The target was the DUF721 domain-containing protein from Terriglobus.

Target sequence: MQTMRDLLRSVLGDSLSALPPVERLAAAWPVAAGSSIAVHSLVARLEGTVVTVHVADRAWLQQLRSMTPQLRGELSRIARVPLTDILFEYSHD

Starting antibody Fv, with heavy (HC) and light (LC) chains each numbered sequentially: VH: DVHLQESGPGLVKPSQSLSLTCYVTGYSITSKLIFTWIRQFPGNKLEWMGYITSDGITGYNPSLKNRISITRDTSKNQFFLKLNSVTAEDTASYYCAALQVINAEELWYWGQGTTLTVSS VL: QIVLTQSPAIMSASPGEKVTLTCSASSTDFNAIRYWYQQKPGSSPKLWIYSGFMLASGVPARFSGSGSGTSYSLTISSLEAEDGASYFCHQLDSSPATFGGGTKLEIK

In silico complex, binder last:
Amino acid sequence: MQTMRDLLRSVLGDSLSALPPVERLAAAWPVAAGSSIAVHSLVARLEGTVVTVHVADRAWLQQLRSMTPQLRGELSRIARVPLTDILFEYSHD
Amino acid sequence: DVHLQESGPGLVKPSQSLSLTCYVTGYSITSKLIFTWIRQFPGNKLEWMGYITSDGITGYNPSLKNRISITRDTSKNQFFLKLNSVTAEDTASYYCAALQVINAEELWYWGQGTTLTVSS
Amino acid sequence: QIVLTQSPAIMSASPGEKVTLTCSASSTDFNAIRYWYQQKPGSSPKLWIYSGFMLASGVPARFSGSGSGTSYSLTISSLEAEDGASYFCHQLDSSPATFGGGTKLEIK
């Protein structure tokens, strides 16, 4: 059975199809990570298959790094961009 | 702009079937949309009932899956809800709603709702 | 299924006050509250916040959404008389999609 979450991911991906990969990742990040993570972070750049996410609060870094496999898979699926890793970096601003 | 409007009988007797129509204007239902039926009980509790996609794929709330059917008619640009074996507990306001996503912006359009009363 | 509990069920506040409405989830088996809806008497629900914190078109900047884990909030930084309504949180991450019971915000 296809869930509403799966449907939302599909229509989000279709809506982003005309954007460059890094912009697709940036737009997909709130959906993939959820609001609690997305208010403290943003997609900064894509180098090859590795996306860098800036995190505004150093306290989040360890938790986000532990969640990397789930976040990478979800982000790659929604944005339709192949990813091998997410690097989390603290950004003072 | 997408506009939705529900239409239905207003009153249905227990054990009968409820049938509702959602009229869609301002957008073709063959385009990328997800259509849902939601109901709101007396006391304001909201319940998601199910969806149908532009491709005709459906999914239902498990609490309703033996009684519910959601269908579409693309030639009329309409969606339908059928709920079998109704009881007084099915008395509610029924809404159709549609999700449109443009460049990751999510736009939920809701109809004005139609009240259904189940009574002898 | 995920139960969303909104407290308080009824809240009264005066124009100019900061108001925070909460939404608690019964488990962490989902990413986040997806939507907040505003509903005024006699009207259908209206999308207010999507993606947990993004304001829907036409929603005043005094509104914000936040939260993590099982605890989520909708905040109004300075209450206006027009903000009197019921507010519902909504998730569609875990099947079936569910709504909170709502908080009725009454203007003093």

All structures and all changes in binding described here were computational predictions, and none was checked by experiment.

## Design 1: LC Asp93Tyr

LC Asp93Tyr, in CDR-L3, ranked worse than the starting design and was dropped. The aspartate had lain against target Arg5 and formed a salt bridge with it. The variant could not be placed reliably on the target, but a neutral tyrosine cannot supply that charge pairing, which probably contributed to the decline.

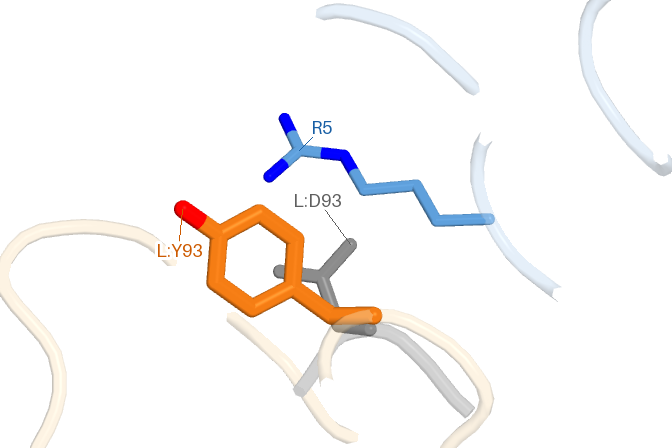
LC Asp93Tyr beside target Arg5, overlaid on the earlier pose, with the old side chain gray, the new one orange and the target blue. In every panel, a dashed line is a polar contact in that particular model; a bond that most other predictions lack is treated as absent in the text.

## Design 2: HC Ile34Trp

The CDR-H1 substitution HC Ile34Trp also ranked worse, and isoleucine was kept. It had rested on Met4, Leu7 and Val11, a nonpolar stripe along a target helix. Tryptophan is hydrophobic too, so its bulk was the likelier problem, although its placement remained uncertain.

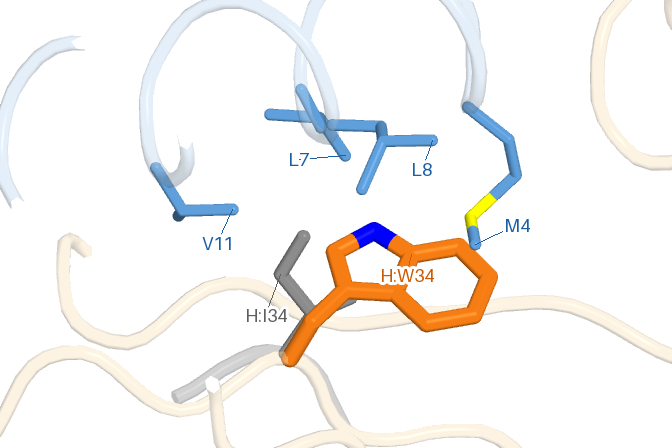
HC Ile34Trp superimposed on the earlier pose, with target Met4, Leu7, Leu8 and Val11.

## Design 3: HC Tyr51His

HC Tyr51His, in CDR-H2, left the ranking essentially unchanged and was not adopted. The tyrosine had hydrogen-bonded to the backbone of target Gln2 and packed against Met4 and Leu7. Histidine also combines a flat ring with hydrogen-bonding ability and may have served similarly, but no dependable structure supported that reading.

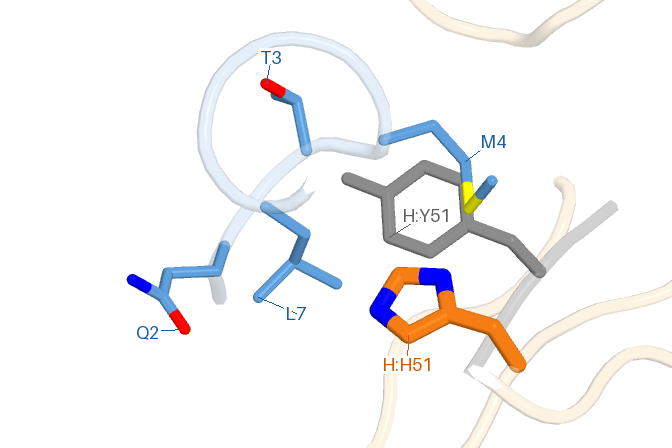
HC Tyr51His with target Gln2, Thr3, Met4 and Leu7.

## Design 4: HC Ile57Lys

With HC Ile57Lys in CDR-H2, the binder ranked far better and became the working design. The isoleucine had only grazed target Gln2, and the lysine made no persistent contact. The main changes lay elsewhere: HC Ala104 gained packing against target Ala27, HC Glu106 against target Leu8, and LC Phe30 against target Met67, while LC Arg34 lost its contact with Leu8.

Lysine generally suits a solvent-facing position better than isoleucine does, and the exchange may have favored a different seating of the antibody. The local contacts did not explain so large a gain.

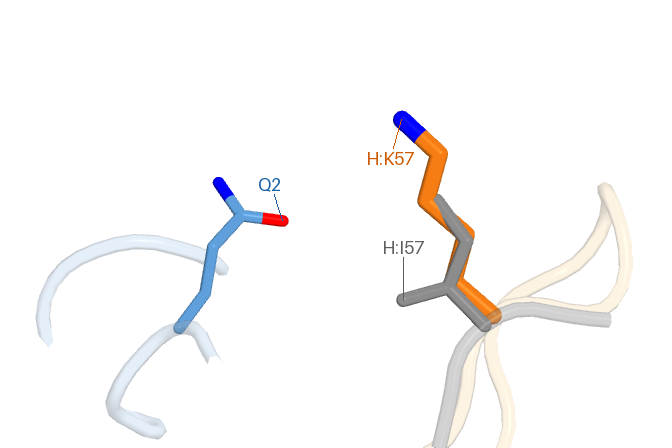
HC Ile57Lys and target Gln2.

## Design 5: LC Phe30Ile

LC Phe30Ile, in CDR-L1, ranked far worse than the working design and was discarded. The phenylalanine had lain against Met67, Gln70 and Leu71 on a helical part of the target. Isoleucine preserved hydrophobicity but gave up the reach and flat face of the ring. No reliable binding geometry emerged, so a poorer fit to this patch could only be inferred.

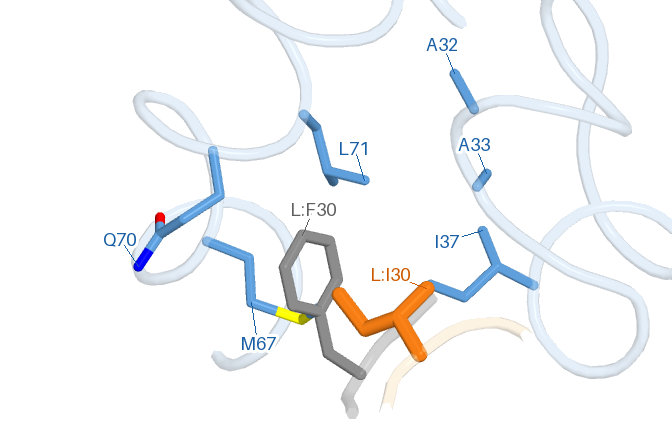
LC Phe30Ile among target Ala32, Ala33, Ile37, Met67, Gln70 and Leu71.

## Design 6: LC Asn31Met

At the next CDR-L1 position, LC Asn31Met ranked far worse, so asparagine stayed. It had hydrogen-bonded to target Arg5 and to the backbone of target Ala32, while touching target Ala33. Methionine lacks the amide's donor and acceptor groups and presumably could not maintain this polar network, though the variant's own contacts were unresolved.

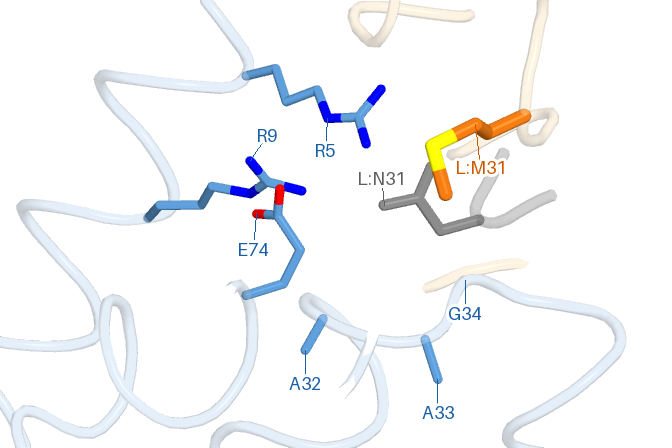
LC Asn31Met laid onto the earlier pose, with target Arg5, Arg9, Ala32, Ala33, Gly34 and Glu74.

## Design 7: LC Asp93Ser

The design carrying LC Asp93Ser ranked far worse and was set aside. In the working design, the aspartate still formed its salt bridge with target Arg5; with serine, the complex was poorly defined. A small neutral side chain and a large one had now both fared badly here, pointing to the negative charge as the important property.

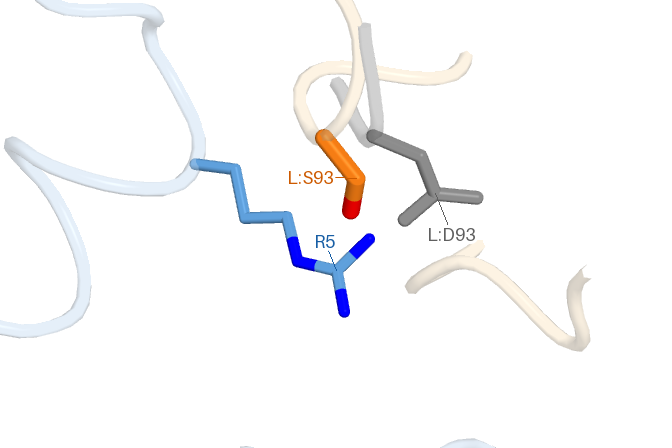
LC Asp93Ser and target Arg5, shown in the earlier pose.

## Design 8: LC Phe30Pro

LC Phe30Pro ranked far worse, leaving the working design as it was. Proline found no lasting replacement for the ring's contacts with target Met67, Gln70 and Leu71. Its neighbors also let go: LC Asn31 lost its packing against target Ala33, LC Ala32 its main-chain hydrogen bond with target Ser35, and LC Ile33 its packing against target Val31. A new contact between LC Phe53 and target Pro30 evidently did not compensate. Either the missing aromatic ring or proline's restricted backbone could have unsettled the loop.

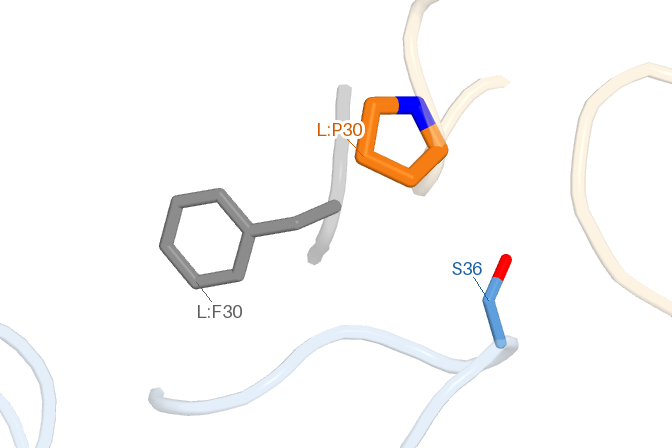
LC Phe30Pro near target Ser36, with the previous binder laid onto the new pose.

## Design 9: LC Phe30Ala

Trimming the same side chain by LC Phe30Ala likewise ranked far worse, and phenylalanine was retained. Alanine had no stable contact with the target, and LC Asn31, Ala32 and Ile33 lost the same interactions as with proline, while LC Phe53 picked up target Ala38. Because alanine lacks proline's backbone constraint, loss of the aromatic ring was the simplest explanation for all three substitutions here. The ring appeared to anchor the adjoining stretch of CDR-L1.

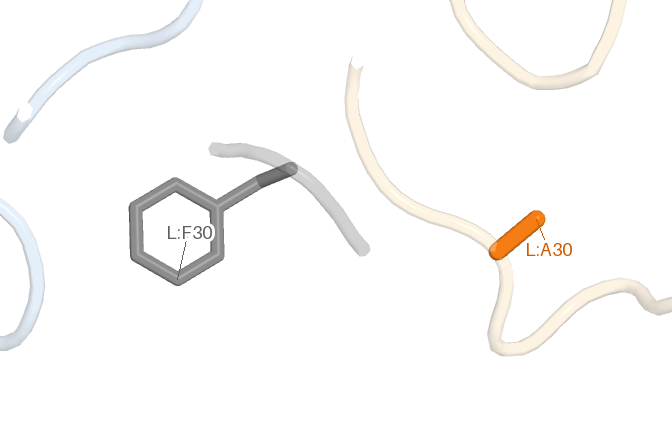
LC Phe30Ala, with the previous binder laid onto the new pose and no target residue near enough to draw.

## Design 10: LC Leu92Phe

In CDR-L3, LC Leu92Phe ranked far worse and was not carried forward. Leucine had packed against target Met4 and shared a backbone-to-backbone hydrogen bond with target Arg5. Phenylalanine kept the packing but lost the bond. HC Ile34 and HC Thr36 also parted from Met4, and HC Glu106 from target Leu8, although LC Phe53 gained contacts with target Pro30 and Ala38. The larger ring probably crowded the pocket that the two antibody chains formed around Met4.

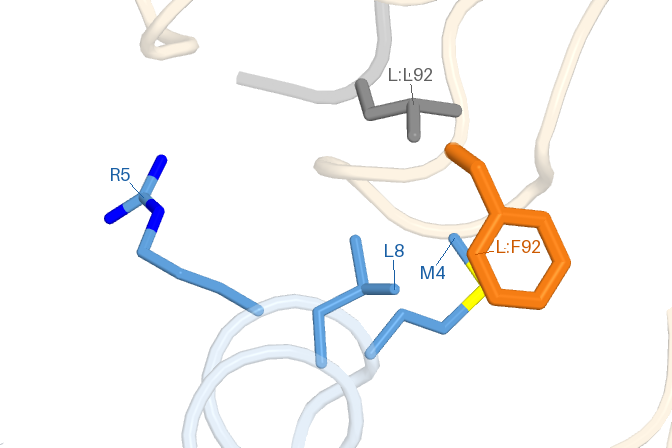
LC Leu92Phe with target Met4, Arg5 and Leu8.

## Design 11: LC Ser95Val

LC Ser95Val, farther along CDR-L3, ranked far worse and was rejected. The serine had merely brushed target Met1 and Thr3, and the variant gave no trustworthy model of the complex. A branched, nonpolar side chain may have fitted badly beside the target's N-terminus, but such light contacts did not account for the size of the effect.

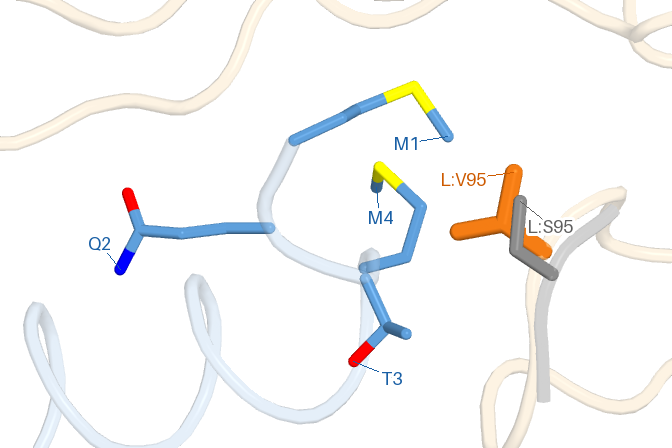
LC Ser95Val overlaid on the earlier pose, beside target Met1, Gln2, Thr3 and Met4.

## Design 12: LC Met54Lys

The CDR-L2 substitution LC Met54Lys ranked better and joined HC Ile57Lys in the working design. Methionine had made no consistent contact with the target, whereas lysine lightly touched target Pro30. Lysine can lay its methylene groups against a proline ring while leaving its charge in water, which may have suited this peripheral position. The faint contact was at best a partial explanation.

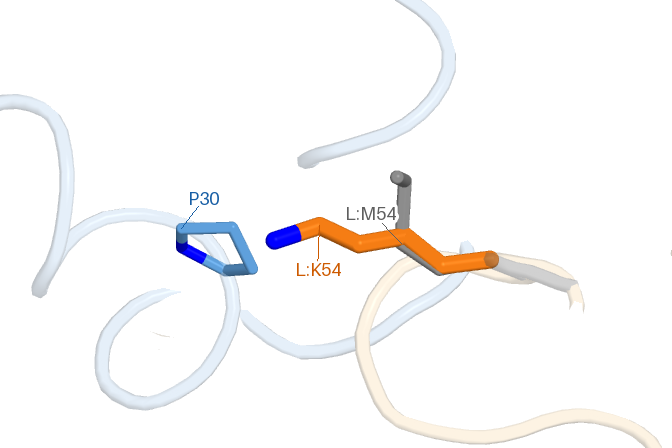
LC Met54Lys and target Pro30.

## Design 13: LC Phe53Tyr

Adding a hydroxyl through LC Phe53Tyr gave a design that ranked far worse, so phenylalanine remained. This CDR-L2 ring had rested against Ser35, Ser36 and Val39 in a target helix. The hydroxyl may have lacked room or been buried without a hydrogen-bonding partner; the modelled complex was too uncertain to say.

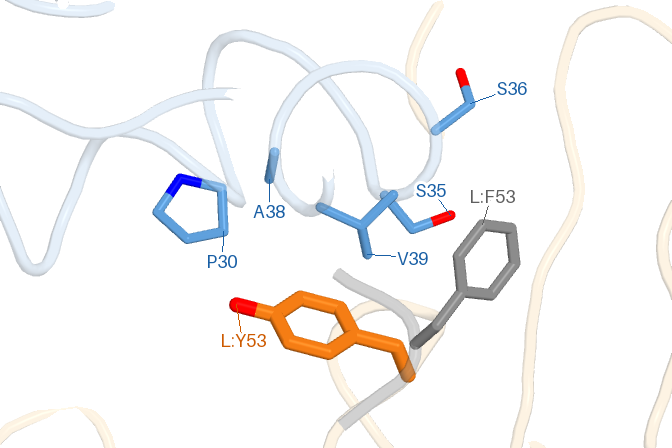
LC Phe53Tyr with target Pro30, Ser35, Ser36, Ala38 and Val39.

## Design 14: HC Ile34Ser

HC Ile34Ser ranked far worse and was not kept. Isoleucine had covered target Met4, Leu7 and Val11, a surface poorly matched to a small polar residue, and the serine variant could not be positioned with confidence. Together with the tryptophan result, this suggested that the site needed both hydrophobicity and moderate size.

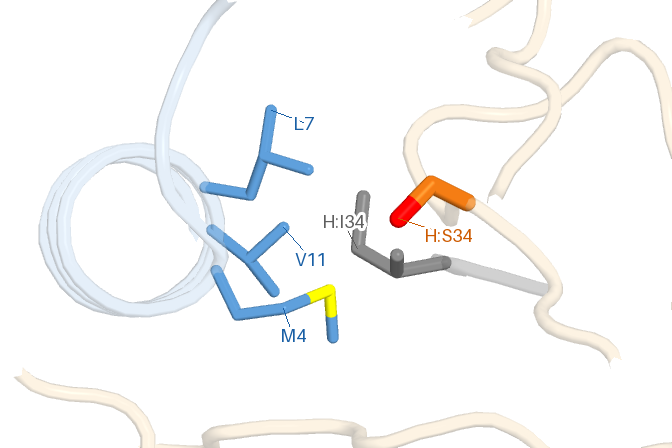
HC Ile34Ser superimposed on the earlier pose, with target Met4, Leu7 and Val11.

## Design 15: LC Asn31Ala

With LC Asn31Ala, the binder ranked far worse, and the working design stood. The substitution removed the amide from a residue that had hydrogen-bonded to target Arg5 and the target Ala32 backbone, and no clear binding mode resulted. Since short alanine and longer methionine both did poorly, lost hydrogen bonding was a more plausible common cause than crowding.

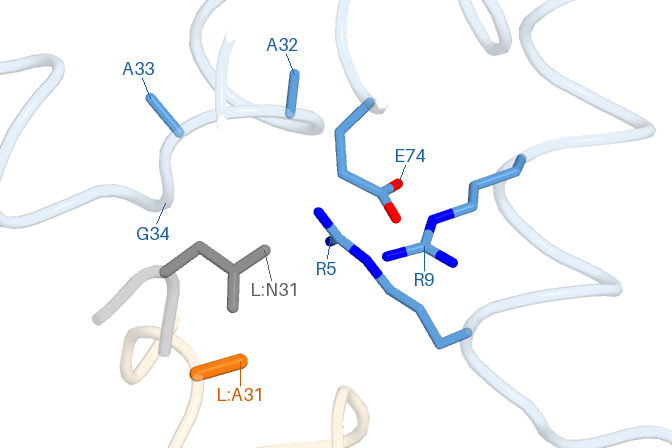
LC Asn31Ala among target Arg5, Arg9, Ala32, Ala33, Gly34 and Glu74.

## Design 16: LC Arg34Leu

LC Arg34Leu, in CDR-L1, ranked better and was taken into the working design. The arginine, which had left target Leu8 in design 4, only skimmed target Ser35. Leucine formed a hydrogen bond to Ser35 through its backbone, while HC Ile34 lost contact with target Met4 and LC Ile33 with target Gly34. As the new bond came from the main chain, the side chain probably acted indirectly. Removing a long, charged group with no salt bridge to the target may have let the loop settle differently.

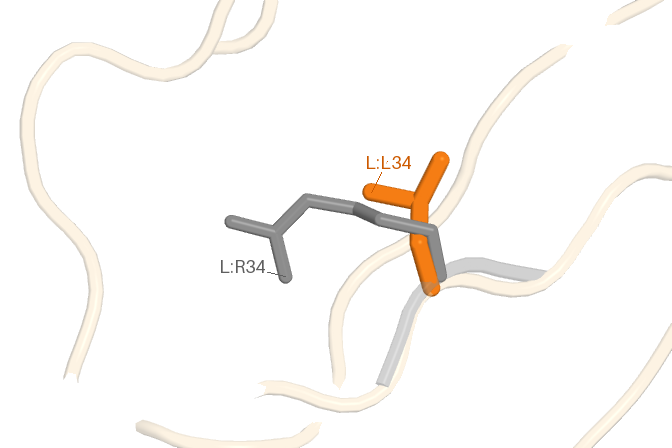
LC Arg34Leu, with no target residue close enough to be shown.

## The final design and the target's preferences

The best design combined HC Ile57Lys, LC Met54Lys and LC Arg34Leu. It ranked far better than the starting design, and its interface was predicted with confidence.

Final sequence: VH: DVHLQESGPGLVKPSQSLSLTCYVTGYSITSKLIFTWIRQFPGNKLEWMGYITSDGKTGYNPSLKNRISITRDTSKNQFFLKLNSVTAEDTASYYCAALQVINAEELWYWGQGTTLTVSS VL: QIVLTQSPAIMSASPGEKVTLTCSASSTDFNAILYWYQQKPGSSPKLWIYSGFKLASGVPARFSGSGSGTSYSLTISSLEAEDGASYFCHQLDSSPATFGGGTKLEIK

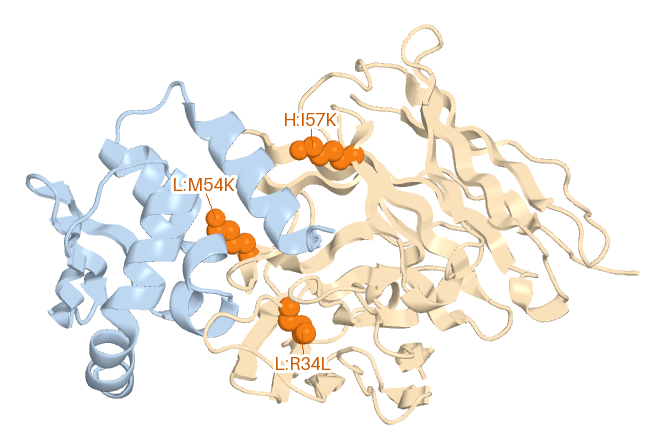
The whole final complex, with the target pale blue, the binder pale orange and the side chains from HC Ile57Lys, LC Met54Lys and LC Arg34Leu as orange spheres.

The predictions favored a closely fitted, largely nonpolar surface for the target's N-terminal helix. HC Thr36, Trp48, Tyr51 and Trp108 surrounded target Met4 together with LC Leu92. HC Ile34 covered target Leu7 and Val11, HC Leu99 and Glu106 met target Leu8, and HC Val101 lay against target Val11, Leu12 and Ser15. Medium-sized aliphatic side chains were preferred at HC 34 and LC 92, whereas HC 51 tolerated histidine in the starting design. Salt bridges flanked this surface, from LC Asp93 to target Arg5 and from HC Lys32, which was never varied, to target Asp14.

Beyond that helix, the predictions favored an aromatic ring at LC 30 for target Met67, Gln70 and Leu71, a hydrogen-bonding amide at LC 31, and phenylalanine at LC 53 for target Ser35 and Val39. Backbone hydrogen bonds from LC Ala32, Leu34 and Gly52 also held Ser35.

The changes to avoid were neutralizing LC Asp93, removing the ring of LC Phe30 or the amide of LC Asn31, adding a hydroxyl to LC Phe53, enlarging HC Ile34 or LC Leu92, and making HC 34 small and polar. Every gain in predicted binding came where the old residue had little or no target contact, with lysine favored at HC 57 and LC 54 and leucine at LC 34. Light contact did not guarantee tolerance, however, since LC 95 strongly preferred serine to valine.